# Side-chain substitutions in a minibinder for peptidase S1

The target was a bacterial peptidase S1.

Target sequence: MLIQRKRQLSWNHLLLTFTLFSAVPVLAQPANFGTLTLGSNNASGSLNGATGGSTSLPAIVSNSDRHDKKCLGFADPKPDHLLVLQKPFSKLRLKVNSGDKETTIVIKGSDNSVRCGDNSNASNKGAILEDGDWQAGTYQVWVGSIEPGVRQNYRLVVQGN

Starting minibinder: MKIKDFLDVAEELYEKKGKDSVKNFDNLFLSHLYIDGEISEEENEKSSFSEEEILKKIEELKKKAEGPYEEFKKEMKKLYEEVKKR

A model of the two together, with the target as the first chain:
């Protein structure tokens, strides 16, 4: 049973000129925002998104990552991004540029790996995650806030070797 | 091990944010309770508590956060087990 939190979407009541066709549900969208693909010809990139979910990331994914680092933060249960690695990467660095709001990162790979990051330092509250041993595959990425429901636009920057 | 997971996350947040973390306990508590899969998706008529009742109990519990954390933790555990059980 899913928690029915008030995620109020103020939509336009333009009389549902939704118009049309088949009511094909788009509930199959795998992430809230964009997808980034990295491979031999493209080892870095960025994605835009926003925080604002109210569900505990440890509850969604795991209390700790593969290095026993604690996972923290609140997000939407649905991942914010997909990160597709077309080849192994010996190291990736992910940074959330979010101004002065404290953010977190949680990543779950198709191999069931979990990786977690939180704020980098006192002068930049954006989360940072750097890790090695990334296998090729698809990774679900959540960008959370340390407090539930805090809306903050961000840019997620990913750099691989 | 779900109750241990909740308690561990609560303690980590308390260590990081102090007593200020307590203001977010309703989101934390409900996140862990519902994702634990305590209630079958089809049969919710027999739910042990309404969400309103749970939130009221959490607000009463938050008042105990002014005291020692170990007593607060004990009360968190008691409430979580009570709500999850029925």
């Amino acid at each position: 049973m899913l928690i029915q939190r008030k995620r109020q979407l103020s939509w336009n009541h333009l009389l549902l000129t939704f118009t049309l066709f088949s009511a094909v549900p788009v509930l199959a969208q795998p992430a809230n925002f964009g997808t980034l693909t990295l491979g031999s010809n493209n080892a870095s990139g960025s994605l835009n998104g926003a925080t604002g979910g109210s569900t505990s990331l440890p509850a969604i994914v795991s209390n700790s990552d593969r290095h026993d680092k604690k996972c923290l933060g609140f997000a939407d249960p649905k991942p914010d991004h997909l990160l597709v690695l077309q080849k192994p990467f010996s190291k990736l660095r992910l940074k959330v540029n979010s101004g002065d709001k404290e953010t977190t990162i949680v990543i779950k790979g198709s191999d069931n790996s979990v990786r977690c990051g939180d704020n980098s330092n006192a002068s930049n509250k954006g989360a940072i995650l750097e890790d090695g041993d990334w296998q090729a595959g698809t990774y679900q990425v959540w960008v959370g806030s340390i407090e539930p429901g805090v809306r903050q636009n961000y840019r997620l920057v990913v750099q691989g070797n | 091990m779900k109750i241990k997971d909740f308690l561990d996350v609560a303690e980590e947040l308390y260590e990081k944010k102090g007593k200020d973390s307590v203001k977010n306990f309703d989101n934390l508590f409900l996140s862990h309770l519902y994702i634990d899969g305590e209630i079958s998706e089809e049969e919710n008529e027999k739910s042990s508590f309404s969400e309103e009742e749970i939130l009221k109990k959490i607000e009463e519990l938050k008042k105990k956060a002014e005291g020692p954390y170990e007593e607060f933790k004990k009360e968190m555990k008691k409430l979580y087990e009570e709500v999850k059980k029925r």

All structures were modelled, and their effects on binding were computed rather than measured.

## 1. Lys16→Leu

Lys16→Leu, in the binder's first helix, was predicted to impair binding severely. The lysine had rested against target Leu72 and Ile146, formed a salt bridge with Glu102 and hydrogen-bonded to Asn119. With leucine, the binder could not be placed reliably. Leucine offers hydrocarbon but no charged tip, so the polar contacts probably mattered.

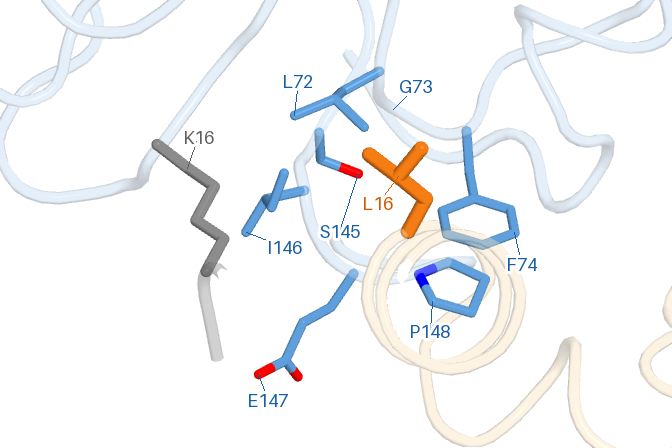
Lys16→Leu overlaid on the earlier pose, with the old side chain gray, the new one orange, and target residues including Leu72, Phe74 and Ile146 blue. Each close-up shows one of several predicted models, with close polar atoms joined by dashes; only those that persist from model to model count as bonds in the text.

## 2. Asn24→Ile/Ile35→Leu

Made in the starting design's second helix, Asn24→Ile/Ile35→Leu gave a far better predicted binder. Ile24 kept the asparagine's contact with target Pro148 and added Glu147. Leu35 still met target Thr55, Ala59 and Ile60 but also reached Pro77. The binder shifted, and its Lys16 gained a salt bridge to target Asp118, while its Asp5 lost a backbone hydrogen bond to target Asn63.

Better nonpolar packing may explain the gain, though neither substitution was tested alone. This became the best design so far, and both were carried forward.

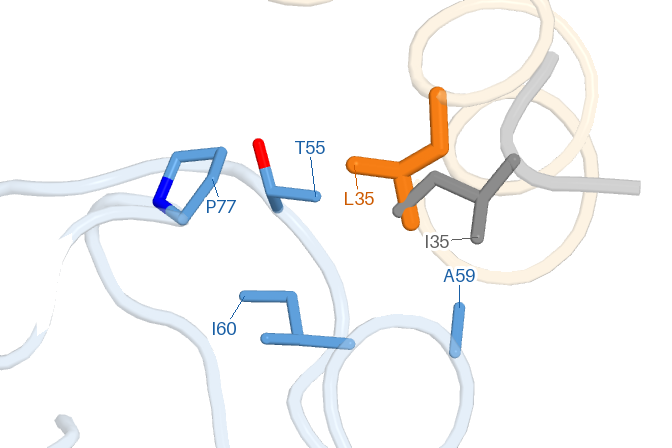
Ile35→Leu beside target Thr55, Ala59, Ile60 and Pro77.

## 3. Lys17→Tyr/Asn27→Glu

The calculation strongly disfavored Lys17→Tyr/Asn27→Glu. Binder Lys17 had formed a salt bridge with target Glu147, and binder Asn27 had lain against target Phe74 and Pro148. No dependable complex emerged. Removing a positive charge and adding a negative one may have suited the Glu147 region poorly.

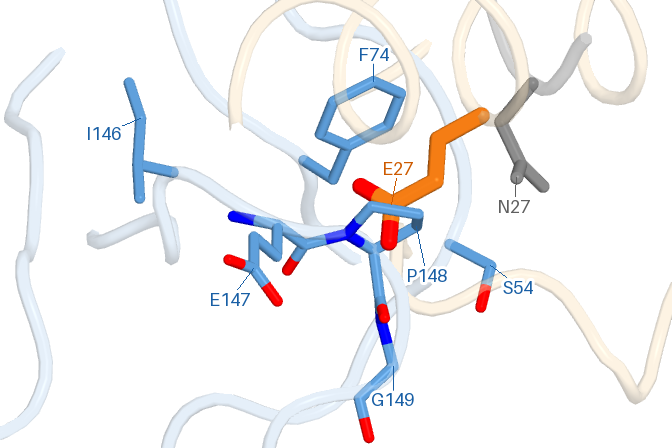
Asn27→Glu overlaid on the earlier pose, near target Phe74, Glu147 and Pro148.

## 4. Glu12→Gln/Leu35→Tyr

With Glu12→Gln/Leu35→Tyr, the design was much less likely to bind, by the model. In the first helix, Gln12 kept contact with target Lys70 but lost Leu72. Tyr35 held on to target Ala59 and Ile60 but lost Thr55 and Pro77. The larger ring may have fitted worse than leucine, though either substitution could be responsible.

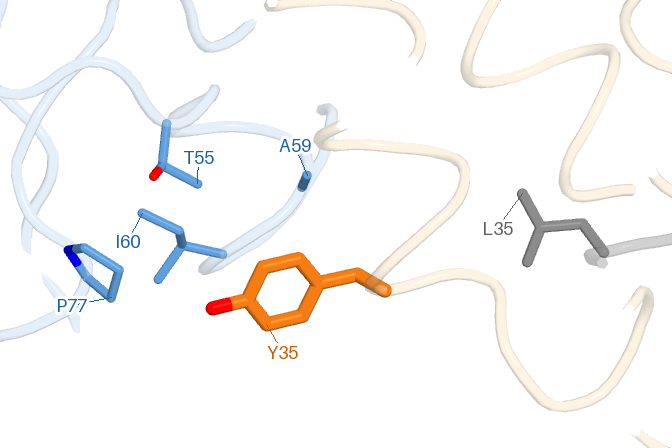
Leu35→Tyr near target Thr55, Ala59, Ile60 and Pro77, with the old binder overlaid on the new pose.

## 5. Asn27→Val/Tyr34→Asn

Asn27→Val/Tyr34→Asn, both in the second helix, made a far poorer predicted binder. Asn27 had touched target Phe74 and Pro148, and Tyr34 had touched target Thr55. Neither replacement made a consistent contact. The binder also moved, breaking the salt bridge from its Lys16 to target Glu102, so the damage seemed to spread beyond the substituted sites.

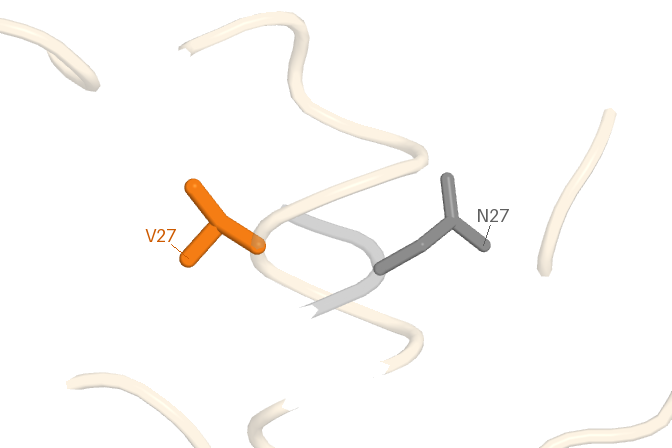
Asn27→Val with the old binder overlaid on the new pose and no target residue close enough to draw.

## 6. Asp5→Met/Ser31→Thr

Asp5→Met/Ser31→Thr was heavily disfavored by the calculation. Binder Asp5 had only grazed target Asn63, whereas binder Ser31 had nestled against target Thr55 and Ser56, hydrogen-bonding to the latter's backbone. The new complex was too uncertain to interpret. Threonine's extra methyl group could have crowded that spot, but its effect was not separated from methionine's.

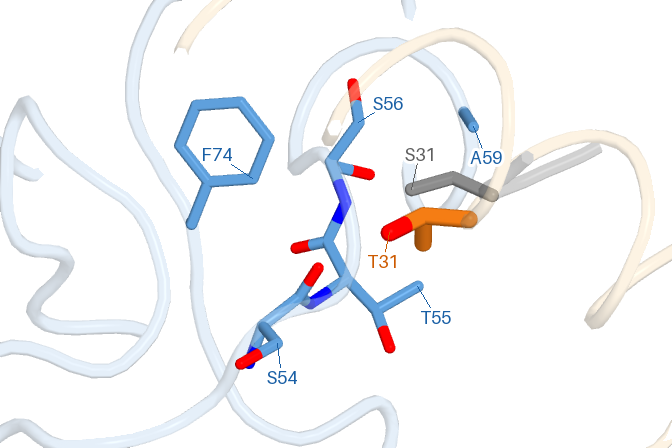
Ser31→Thr overlaid on the earlier pose, near target Ser54, Thr55 and Ser56.

## 7. Tyr34→Glu/Leu35→Gly

The neighboring substitutions Tyr34→Glu/Leu35→Gly were predicted to impair binding greatly. Together, the old side chains had covered target Thr55, Ala59, Ile60 and Pro77. Without them, the model found no convincing arrangement. Glycine has no side chain to pack and tends to destabilize helices, and both effects may have contributed.

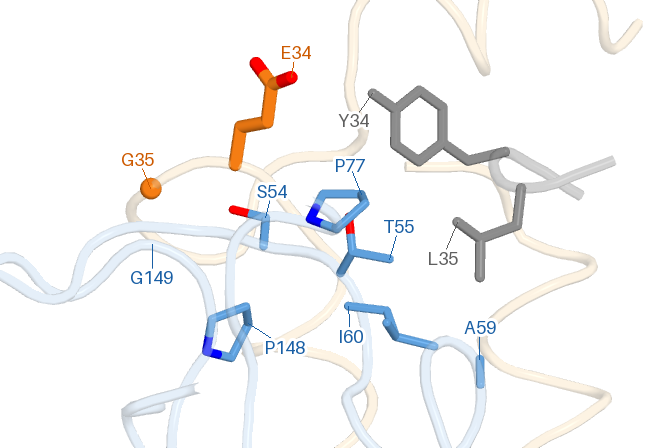
Tyr34→Glu/Leu35→Gly overlaid on the earlier pose, near target Thr55, Ala59, Ile60 and Pro77.

## 8. Lys16→His/Asn27→Leu

By the model, Lys16→His/Asn27→Leu left the design far less likely to bind. Binder Lys16 had paired with target Glu102 and Asp118 and hydrogen-bonded to Asn119, while binder Asn27 had met target Phe74 and Pro148. No trustworthy pose resulted. Histidine is shorter than lysine and mostly neutral, so lost charge is a plausible cause, as in design 1.

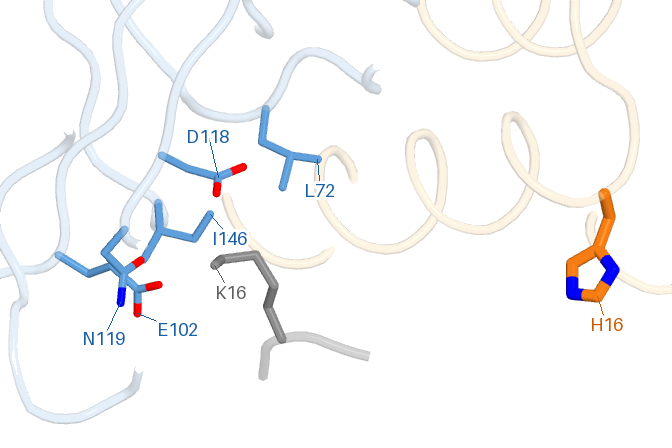
Lys16→His overlaid on the earlier pose, near target Glu102, Asp118 and Asn119.

## 9. Leu35→Trp

Leu35→Trp alone produced a much poorer predicted binder. Tryptophan kept leucine's contacts with target Ala59, Ile60 and Pro77, lost Thr55, and added a hydrogen bond to the Ala59 backbone. Binder Asp8 even gained a salt bridge to target Lys70. These contacts do not readily explain so large a drop, although the site may prefer a smaller side chain.

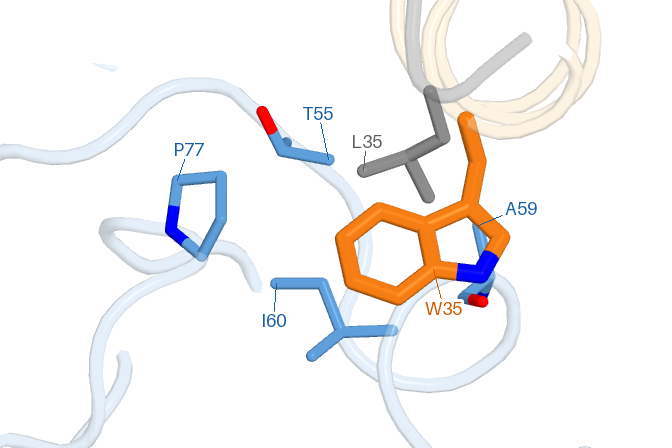
Leu35→Trp beside target Thr55, Ala59, Ile60 and Pro77.

## 10. Ser31→Leu/Tyr34→Ala

The calculation sharply disfavored Ser31→Leu/Tyr34→Ala. Both original residues had leaned on target Thr55, and the altered binder's placement was uncertain. Leucine cannot reproduce serine's hydrogen bond to the backbone of target Ser56, and alanine lacks tyrosine's broad packing surface. Either loss could have mattered.

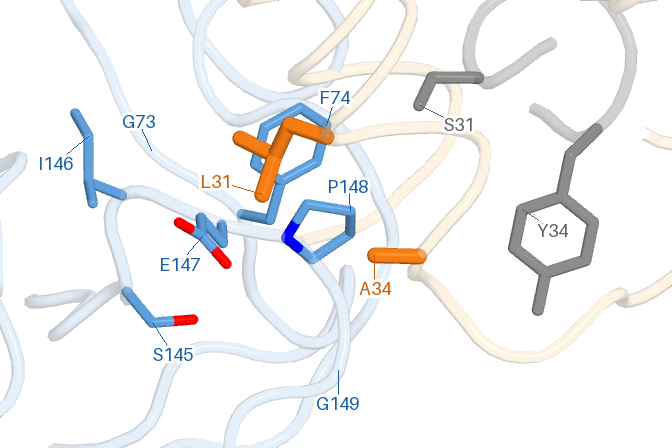
Ser31→Leu/Tyr34→Ala overlaid on the earlier pose, with target Phe74, Ile146, Glu147 and Pro148.

## 11. Phe6→Glu

Phe6→Glu, early in the first helix, was predicted to improve binding. Phenylalanine had scarcely reached target Asn63, but glutamate hydrogen-bonded to it, and binder Asp5 regained its backbone hydrogen bond to the same residue. A carboxylate can accept a hydrogen bond from asparagine's amide, which probably made it a better partner than a nonpolar ring. With Glu6 joining Ile24 and Leu35, this became the best design so far.

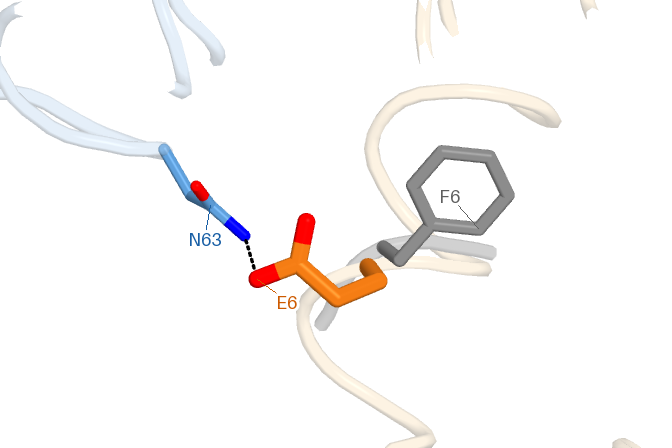
Phe6→Glu beside target Asn63.

## 12. Asp5→Glu/Tyr69→Lys

The design carrying Asp5→Glu/Tyr69→Lys was much less likely to bind, by the model. Glu5 touched target Asn63 but lacked the backbone hydrogen bond that Asp5 had made, and binder Lys16 lost its packing against target Asp118. Position 69, in the binder's fifth helix, had no persistent target contact before or after, so any effect there was presumably indirect.

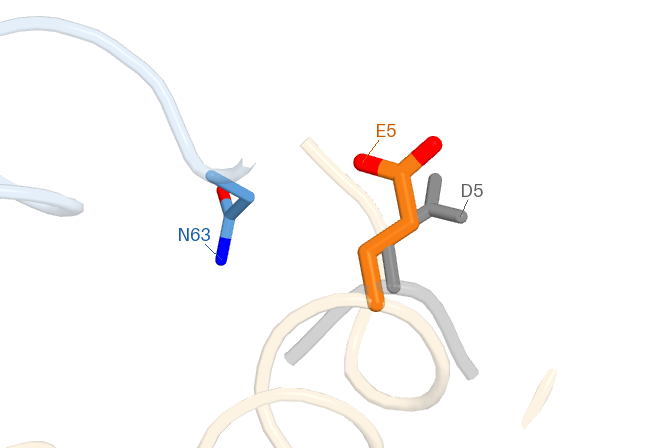
Asp5→Glu beside target Asn63.

## 13. Asp5→Glu

On its own, Asp5→Glu was strongly disfavored by the calculation. Glu5 hydrogen-bonded to target Asn63, as did the backbone of binder Lys2. However, binder Glu6 lost its bond to that residue, and binder Val9 lost contact with target Pro58 and Asn63. One extra methylene, with no change in charge, apparently disturbed the neighboring contacts and could account for design 12 as well.

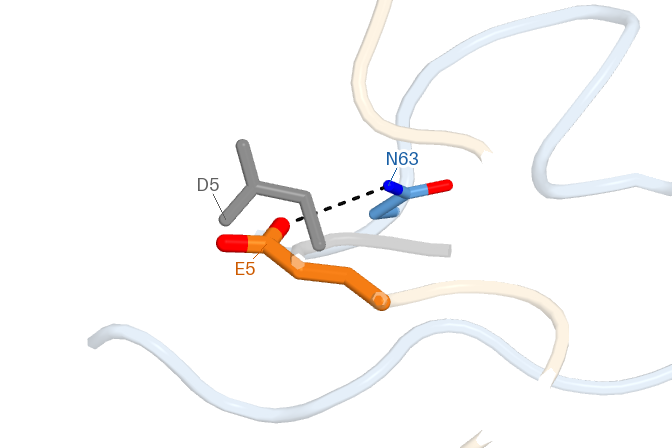
The single substitution Asp5→Glu, with target Asn63.

## 14. His32→Val/Asn44→Leu

His32→Val/Asn44→Leu yielded a far poorer predicted binder. His32, in the second helix, had sat against target Ala59, while Asn44, in the third, had just brushed target Ser54 and Thr55. The model could not settle on a complex. The shorter valine may have failed to reach Ala59, but the cause remained unclear.

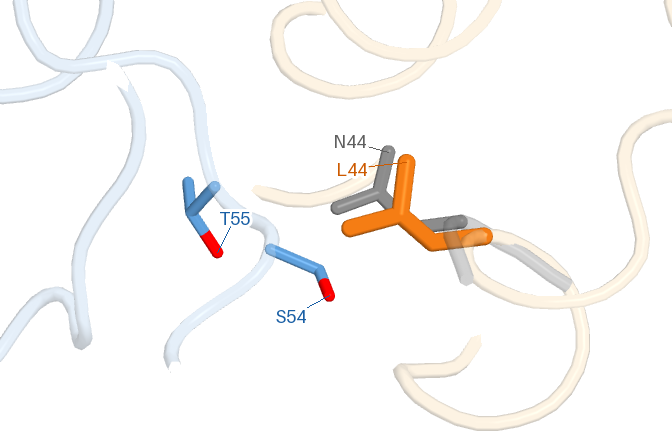
Asn44→Leu near target Ser54 and Thr55.

## 15. Asp5→Glu/Asp8→Glu

Asp5→Glu/Asp8→Glu was predicted to impair binding severely. The backbone of binder Asp5 had hydrogen-bonded to target Asn63, and binder Asp8 had lightly touched target Lys70. Lengthening both left no reliable pose. Since Asp5→Glu alone had caused a large drop, the role of Asp8→Glu could not be judged.

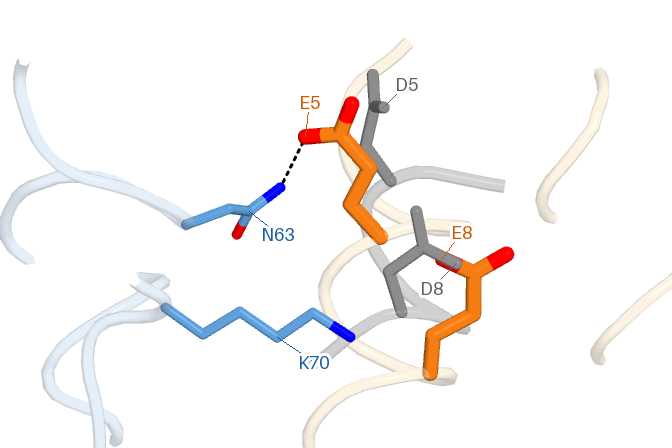
Asp5→Glu/Asp8→Glu near target Asn63 and Lys70.

## What the predictions favor

Design 11 was the best overall. With Phe6→Glu/Asn24→Ile/Ile35→Leu, it was a far better predicted binder than the start, and its interface was modelled with confidence.

Final sequence: MKIKDELDVAEELYEKKGKDSVKIFDNLFLSHLYLDGEISEEENEKSSFSEEEILKKIEELKKKAEGPYEEFKKEMKKLYEEVKKR

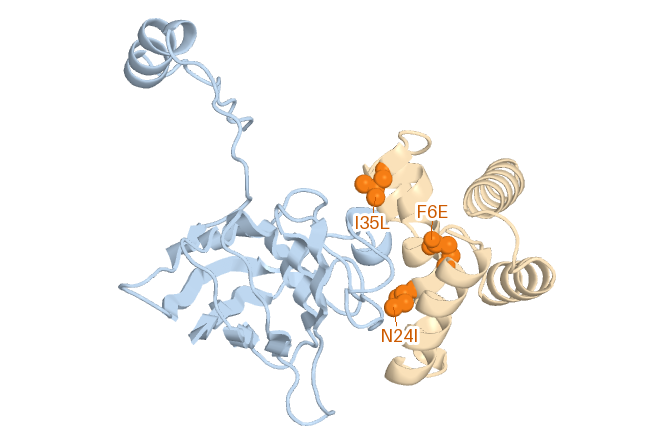
The final complex, with the target pale blue, the binder pale orange, and side chains that differ from the start as orange spheres.

The predictions favor two helices laid across a target surface made mostly of loops. The first helix supplies most of the polar contacts. It calls for Asp5 and a hydrogen-bond acceptor such as Glu6 beside target Asn63, and for long, positive side chains at 16 and 17, facing target Asp118 and Glu147.

The second helix mainly supplies packing. Medium-sized aliphatic residues were favored as a pair: Ile24 against target Phe74, Glu147 and Pro148, and Leu35 against target Thr55, Ala59, Ile60 and Pro77. Between them, the binder's small Ser31 bonds to the target backbone. It seems worth keeping, along with binder Lys17, Asn27, His32 and Tyr34, although these were changed only in combinations.

The clearest things to avoid, each strongly disfavored on its own, are replacing Lys16 with uncharged leucine, lengthening Asp5 to glutamate and enlarging Leu35 to tryptophan. Paired substitutions also argue, less directly, against tyrosine or glycine at position 35.